The target is glucosamine 6-phosphate N-acetyltransferase from Strongyloidea, possibly a single domain of it. Its binding site combines an exposed β-strand edge with a neighbouring helix and the loop leading into it, where small hydrophobic residues lie among lysines and arginines.

Target sequence: MFNPELLTPEVVGQVQNGFLVRPLKISDYDNGFLDVLAQLTTVGEISREAFEERFRSMSMTRPLAYYVVVVEDLSNGRVVGAATLVIEWKFIHQAGCRGRVEDVVVDKEMRGRKMGALLNRILVALAKQILRS

The starting design is a 69-residue minibinder: RDFLDVAFEHFEEFIEIFEVYEDYGPVKIKSEISGTSLEARMSLDDGSSISLSVWLDDDGDMYPEFSYN

Predicted complex (target, then binder):
Amino acid sequence: MFNPELLTPEVVGQVQNGFLVRPLKISDYDNGFLDVLAQLTTVGEISREAFEERFRSMSMTRPLAYYVVVVEDLSNGRVVGAATLVIEWKFIHQAGCRGRVEDVVVDKEMRGRKMGALLNRILVALAKQILRS
Amino acid sequence: RDFLDVAFEHFEEFIEIFEVYEDYGPVKIKSEISGTSLEARMSLDDGSSISLSVWLDDDGDMYPEFSYN
């Protein structure tokens, strides 16, 4: 979804062995992303075509306004956590912005690994870098 | 001291509390940050919430506040 180089070691920090923090990929339709998201709230039925259209629409915003980050379980390639950073670009405060971290969800089987805290920390750190740029 | 660094330090304290509650059940969390404010809220199972607010005034003074509701 966005340039993975933005997820620097300073932004990401420590990640438990066997897990990877990365941007959402369009192929994550097949890796359980929507299943994990459904644990948070109602997702409903989303076709591949509808998912891909939304993915491209979000990734093509200029300036980029959507940063969807996932946690991948490297043992099986499945998504086990997700969170969204939304940047609200503004005119006020010398053309500043506001970052909102929303839709934080961790697969119920991953509880006790502090992944929700990790995702929030990463996206607030990323928002801090965007605010400084 | 830079506001974003100070706000992030307070956010780290908030996240340490969230880590405790996350271990005991589902906890919802929302966060937002700008050049002049940071807001974070976690919603607990019993309907209560814990919030952090850090804001920067025009004189450069910073106002951190934790609240429980």

The binder lays its first helix along the target helix and pairs its first strand with the backbone of target G99 and V101. All structures and outcomes here are computed predictions, with no measured affinities behind them. Each mutant is built from and compared with the best design so far, which I call the working design.

The first mutant, I15R with P26W, I29Y and S31V, ranks far worse. In the binder helix, I15 rests against target A117 and N120, whereas arginine leaves N120 and puts a positive charge beside target R121, which loses its salt bridge to binder E19. On the binder strand, Y29 and V31 add contacts with target G116 and V124 respectively, while W26 in the loop finds no stable partner. Charge repulsion is a plausible cause, though no substitution is tested alone.

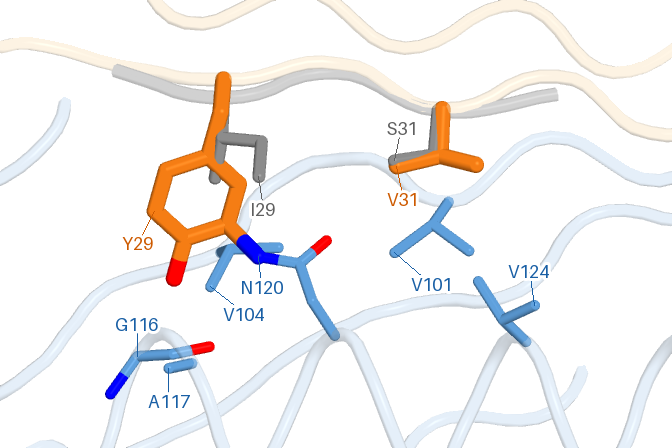
Binder S31V and I29Y near target V101, V104, G116, N120 and V124, with old side chains gray, new ones orange and target residues blue. In every panel, a dashed line is a polar contact in that particular model; only those that persist from model to model count as bonds in the text.

E12N is predicted to impair binding. This binder helix position only grazes target R121 with either side chain, but removing a negative charge may weaken longer-range attraction to the basic surface. Further along, binder E22 also loses its packing against target K114 and G116 and its hydrogen bond to the A117 backbone.

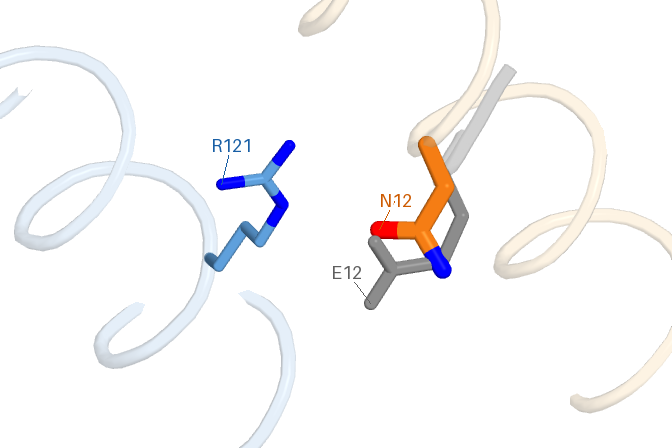
Binder E12N beside target R121.

With L4E, the mutant is inferior by the score. Leucine near the start of the binder helix lies against target K128, L131 and R132. Glutamate forms a salt bridge with R132 but gives up L131, and binder D2 and D5 lose their own salt bridges. Another acid seems to compete with those already serving this patch.

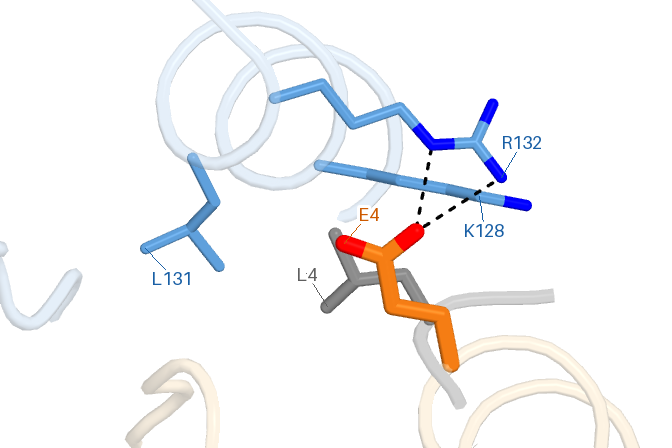
Binder L4E with target K128, L131 and R132.

S34W ranks much worse. Serine on the binder's first strand touches target R98, and tryptophan extends that reach to K90, I92, H93 and C97. Meanwhile, binder I33 comes off target L131, and binder E22 loses contacts with target G116 and A117. Accommodating the bulky ring may shift the binder away from more useful interactions.

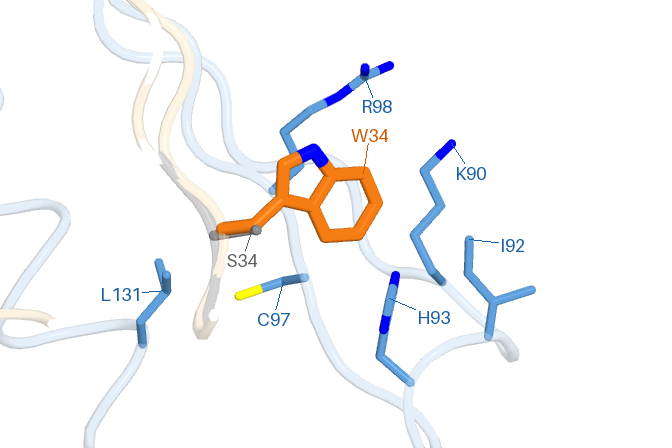
Binder S34W among target K90, I92, H93, C97, R98 and L131.

Combining F18W, E19W, P26K and I29V is predicted to impair binding severely. In the working design, helix residues F18 and E19 cover target K114, G116 and A117, with E19 also pairing with R121. Binder I29 meets target V104 and N120, and binder P26 brushes target R111. The mutant cannot be placed reliably, so crowding by the adjacent tryptophans is only a guess.

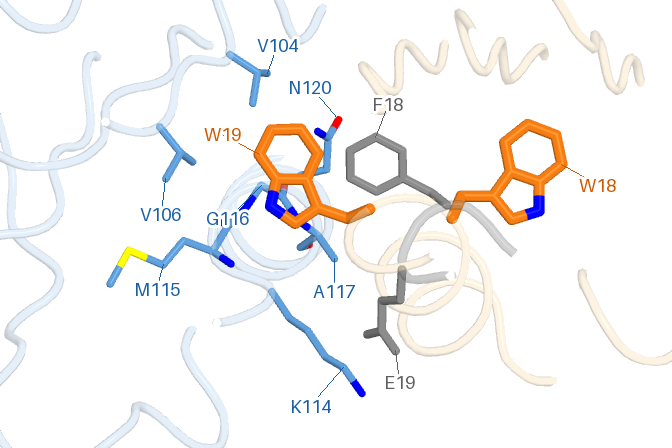
Binder E19W and F18W, overlaid on the working design's pose, near target K114, M115, G116 and A117.

L4I ranks worse. Isoleucine keeps the contacts with target K128 and R132 but, like glutamate, misses L131. Hydrophobicity alone seems insufficient here: leucine branches farther from the backbone, which may give it the shape to reach that target side chain.

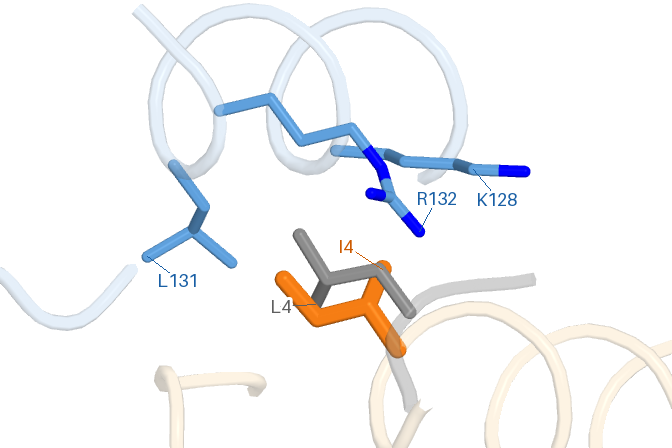
Binder L4I beside target K128, L131 and R132.

The mutant carrying L4R, D5N and G35A is far inferior by the score. It has no dependable bound arrangement to inspect. Binder D5 originally forms salt bridges with target K128 and R132, so neutralising it while replacing L4 with a cation probably makes this end repulsive. Binder G35, in a loop, only skims target C97 and L131, and its role is unclear.

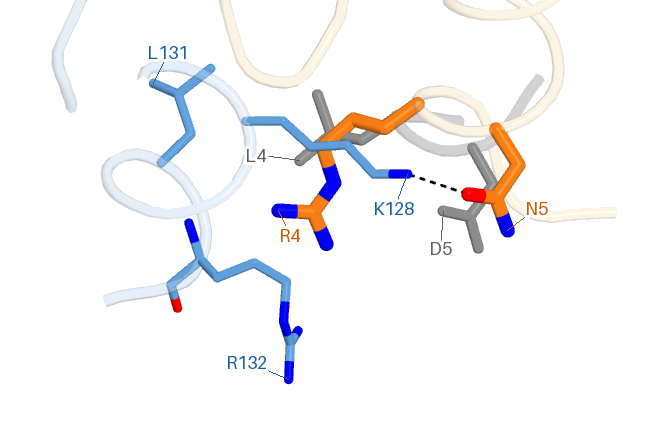
Binder L4R and D5N with target K128, L131 and R132.

For I33E, the prediction is greatly impaired binding. Binder I33 hydrogen-bonds through its backbone to target G99 while its side chain meets L131. No trustworthy complex emerges with glutamate, plausibly because burying a charge in this hydrophobic spot is costly.

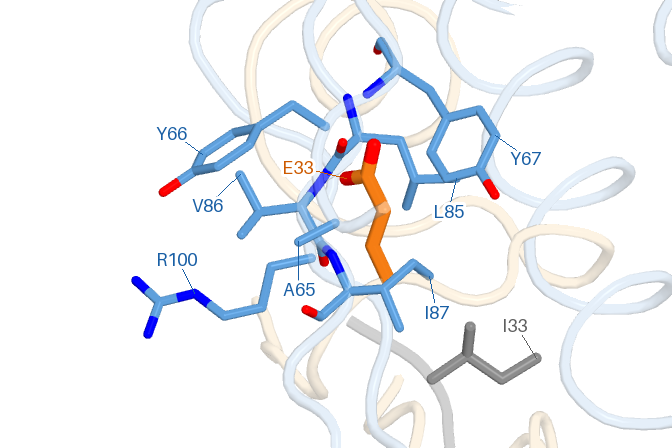
Binder I33E, overlaid on the working design's pose, with target A65, Y66, Y67, L85, V86, I87 and R100.

F8Y ranks better. Phenylalanine in the binder helix sits against target V124, A125 and K128. Tyrosine keeps the ring on V124 and A125 and adds a hydrogen bond to the backbone of target R121, a residue that binder I15 now also touches. The hydroxyl likely supplies a polar anchor while preserving the aromatic fit. This mutant becomes the working design.

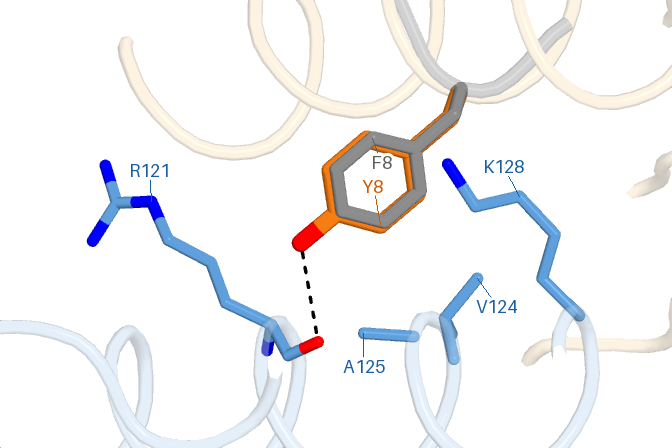
Binder F8Y against target R121, V124, A125 and K128.

I15P comes out far worse in the ranking. Isoleucine here contacts target A117, N120 and R121, whereas the proline mutant has no reliable placement. Proline lacks the backbone NH needed for helical hydrogen bonding, so it probably distorts the middle of the binding helix.

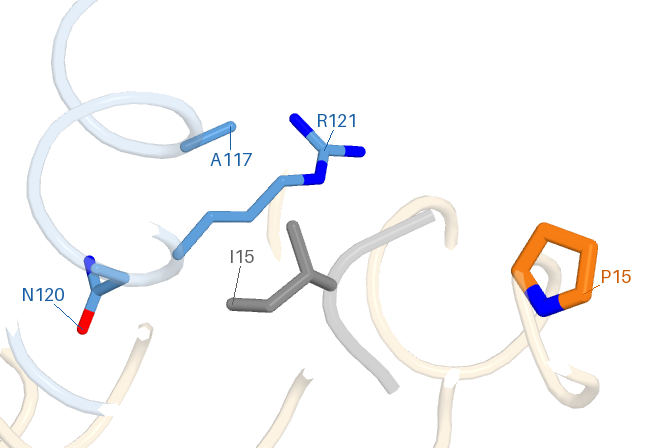
Binder I15P, overlaid on the working design's pose, near target A117, N120 and R121.

Together, I15M, S34T, G35E and Y68R are predicted to improve binding. Binder M15 retains the contacts with target A117, N120 and R121, and binder T34 stays on target R98. In the binder loop, E35 now rests against target L131, which glycine hardly reached. Position 68, on the binder's fourth strand, has no lasting target contact before or after. The extra packing may help, but the credit cannot be divided. All four substitutions are carried forward.

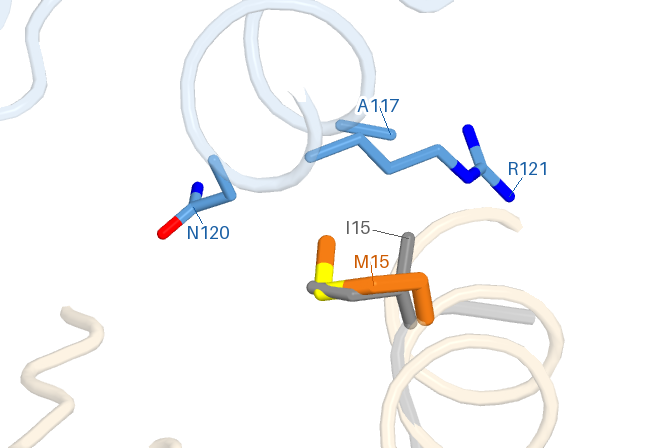
Binder I15M with target A117, N120 and R121.

Y8F with E12S, F18V and S31A ranks far below the new working design. Reverting binder Y8 removes the hydrogen bond to the target R121 backbone, and S12 loses the salt bridge that E12 makes with R121 in this background. Binder V18 falls short of target G116 and A117, which phenylalanine covered. A31 keeps the binder's strand pairing and adds packing on target V101, apparently too little to offset the losses along the helix.

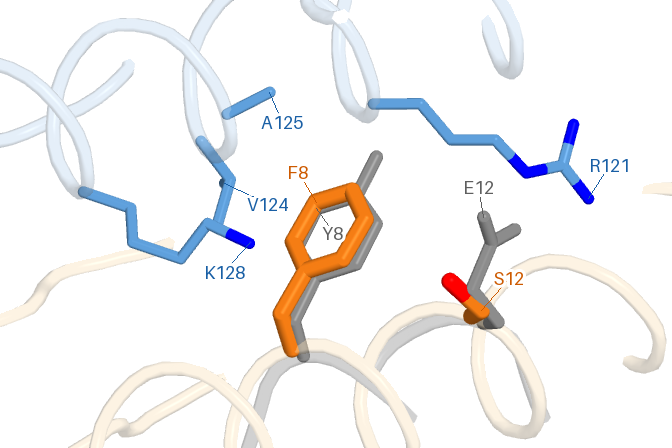
Binder Y8F and E12S near target R121, V124, A125 and K128.

A mutant with E19Y, E22P and E32L is markedly inferior by the score. Each of these binder glutamates has a job: E19 pairs with target R121, E22 accepts a hydrogen bond from the target G116 backbone, and E32 bridges to target R98 and R100. No convincing complex is obtained without them. Lost charge complementarity and a proline in the helix could both contribute.

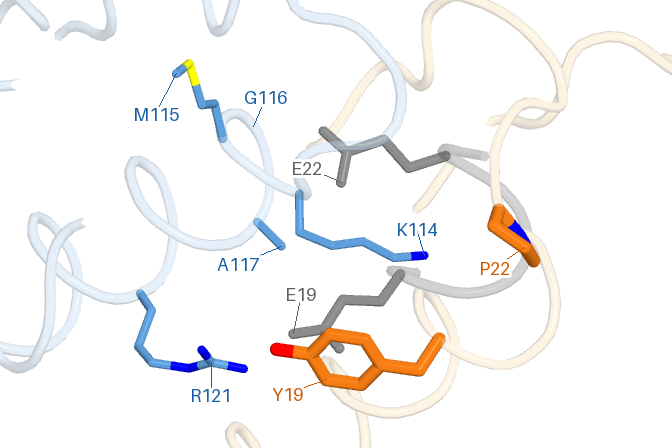
Binder E19Y and E22P by target K114, M115, G116, A117 and R121.

E12R is predicted to impair binding. The binder glutamate's packing and salt bridge with target R121 give way to two positive charges in proximity. Taken with E12N, this suggests a preference for an acid here.

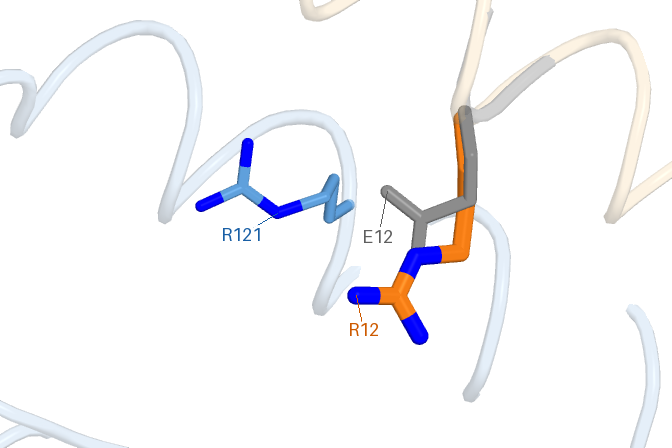
Binder E12R next to target R121.

S31T, E32D and A40S give a mutant that is superior by the score. Binder T31 keeps the backbone hydrogen bond to target V101 and reaches V124, a sensible fit for a strand-favouring residue with an extra methyl group. Binder D32 holds the salt bridge to target R100 but drops the one to R98. Position 40, on the binder's second strand, remains off the interface, while binder D23 gains a hydrogen bond to the target G112 backbone. The three substitutions join the working design, their individual effects unresolved.

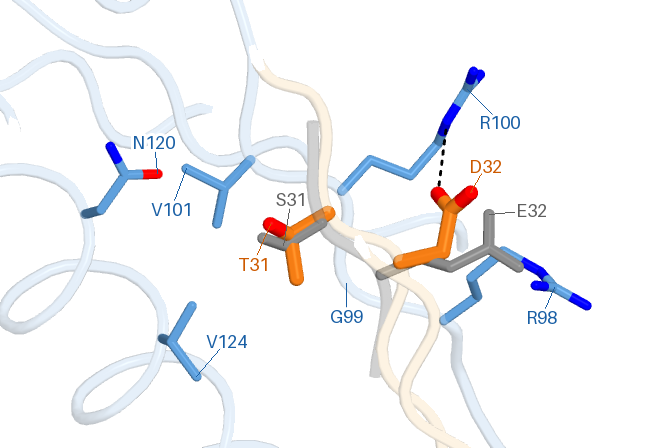
Binder S31T and E32D with target R98, R100, V101 and V124.

The set F11W, D23E, K28R and L38V ranks much worse. Binder W11 adds target R121 to phenylalanine's contacts with N120 and V124, but nearby binder Y8 loses its hydrogen bond and its contact with target A125, perhaps through crowding. Binder E23 no longer bonds to target G112, and binder V38 loses leucine's faint touch on target V124. Closer contact between binder R28 and target L40, and a salt bridge from binder E12 to target R121, do not appear to compensate.

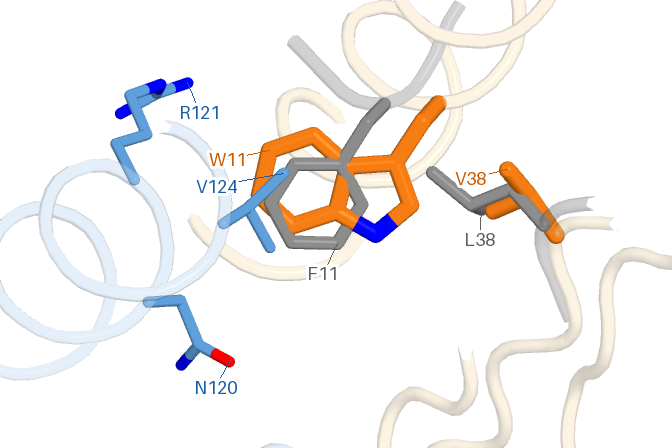
Binder F11W and L38V near target N120, R121 and V124.

L4V with F11H and E12K is predicted to impair binding sharply. Binder V4 retains only target K128, losing L131 and R132. Binder H11 still meets target N120 and V124, though with a more polar ring, and binder K12 loses glutamate's marginal contact with target R121. That arginine also loses its hydrogen bond from binder Y8 and its salt bridge to binder E19. The result fits the earlier mutants at binder positions 4 and 12, without singling out either.

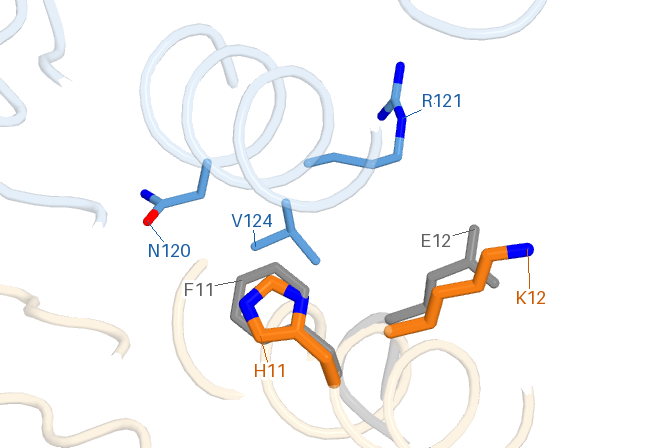
Binder F11H and E12K beside target N120, R121 and V124.

The best design overall carries F8Y, I15M, S31T, E32D, S34T, G35E, A40S and Y68R. It ranks far better than the start, and its interface is predicted with confidence.

Final sequence: RDFLDVAYEHFEEFMEIFEVYEDYGPVKIKTDITETSLESRMSLDDGSSISLSVWLDDDGDMYPEFSRN

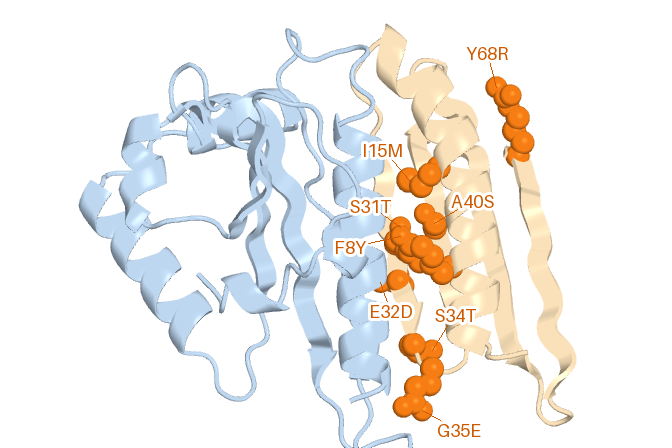
The final complex, with the target pale blue, the binder pale orange and side chains that differ from the start as orange spheres.

For this target, the predictions favour a binder helix with a closely fitted hydrophobic face: leucine at 4 to reach target L131, tyrosine at 8, phenylalanine at 11 and 18, and methionine or isoleucine at 15. Tyrosine 8, which combines packing with a hydrogen bond to the target backbone, is the only gain shown by a single substitution, while the preferences at 11 and 18 rest on combined mutants. Around that face, acids at binder positions 2, 5, 12 and 19 complement the target's lysines and arginines, and those at 22 and 23 engage its backbone.

Along the binder strand, the favoured arrangement keeps positions 31 and 33 paired with target V101 and G99, with a small residue such as threonine at 31 and 34, an acid at 32 facing target R100, and isoleucine at 29 and 33. The predictions argue against positive charge near target R121, K128 or R132, acids in place of binder L4 or I33, proline in the binding helix, and bulky rings that gain new contacts at the expense of existing ones.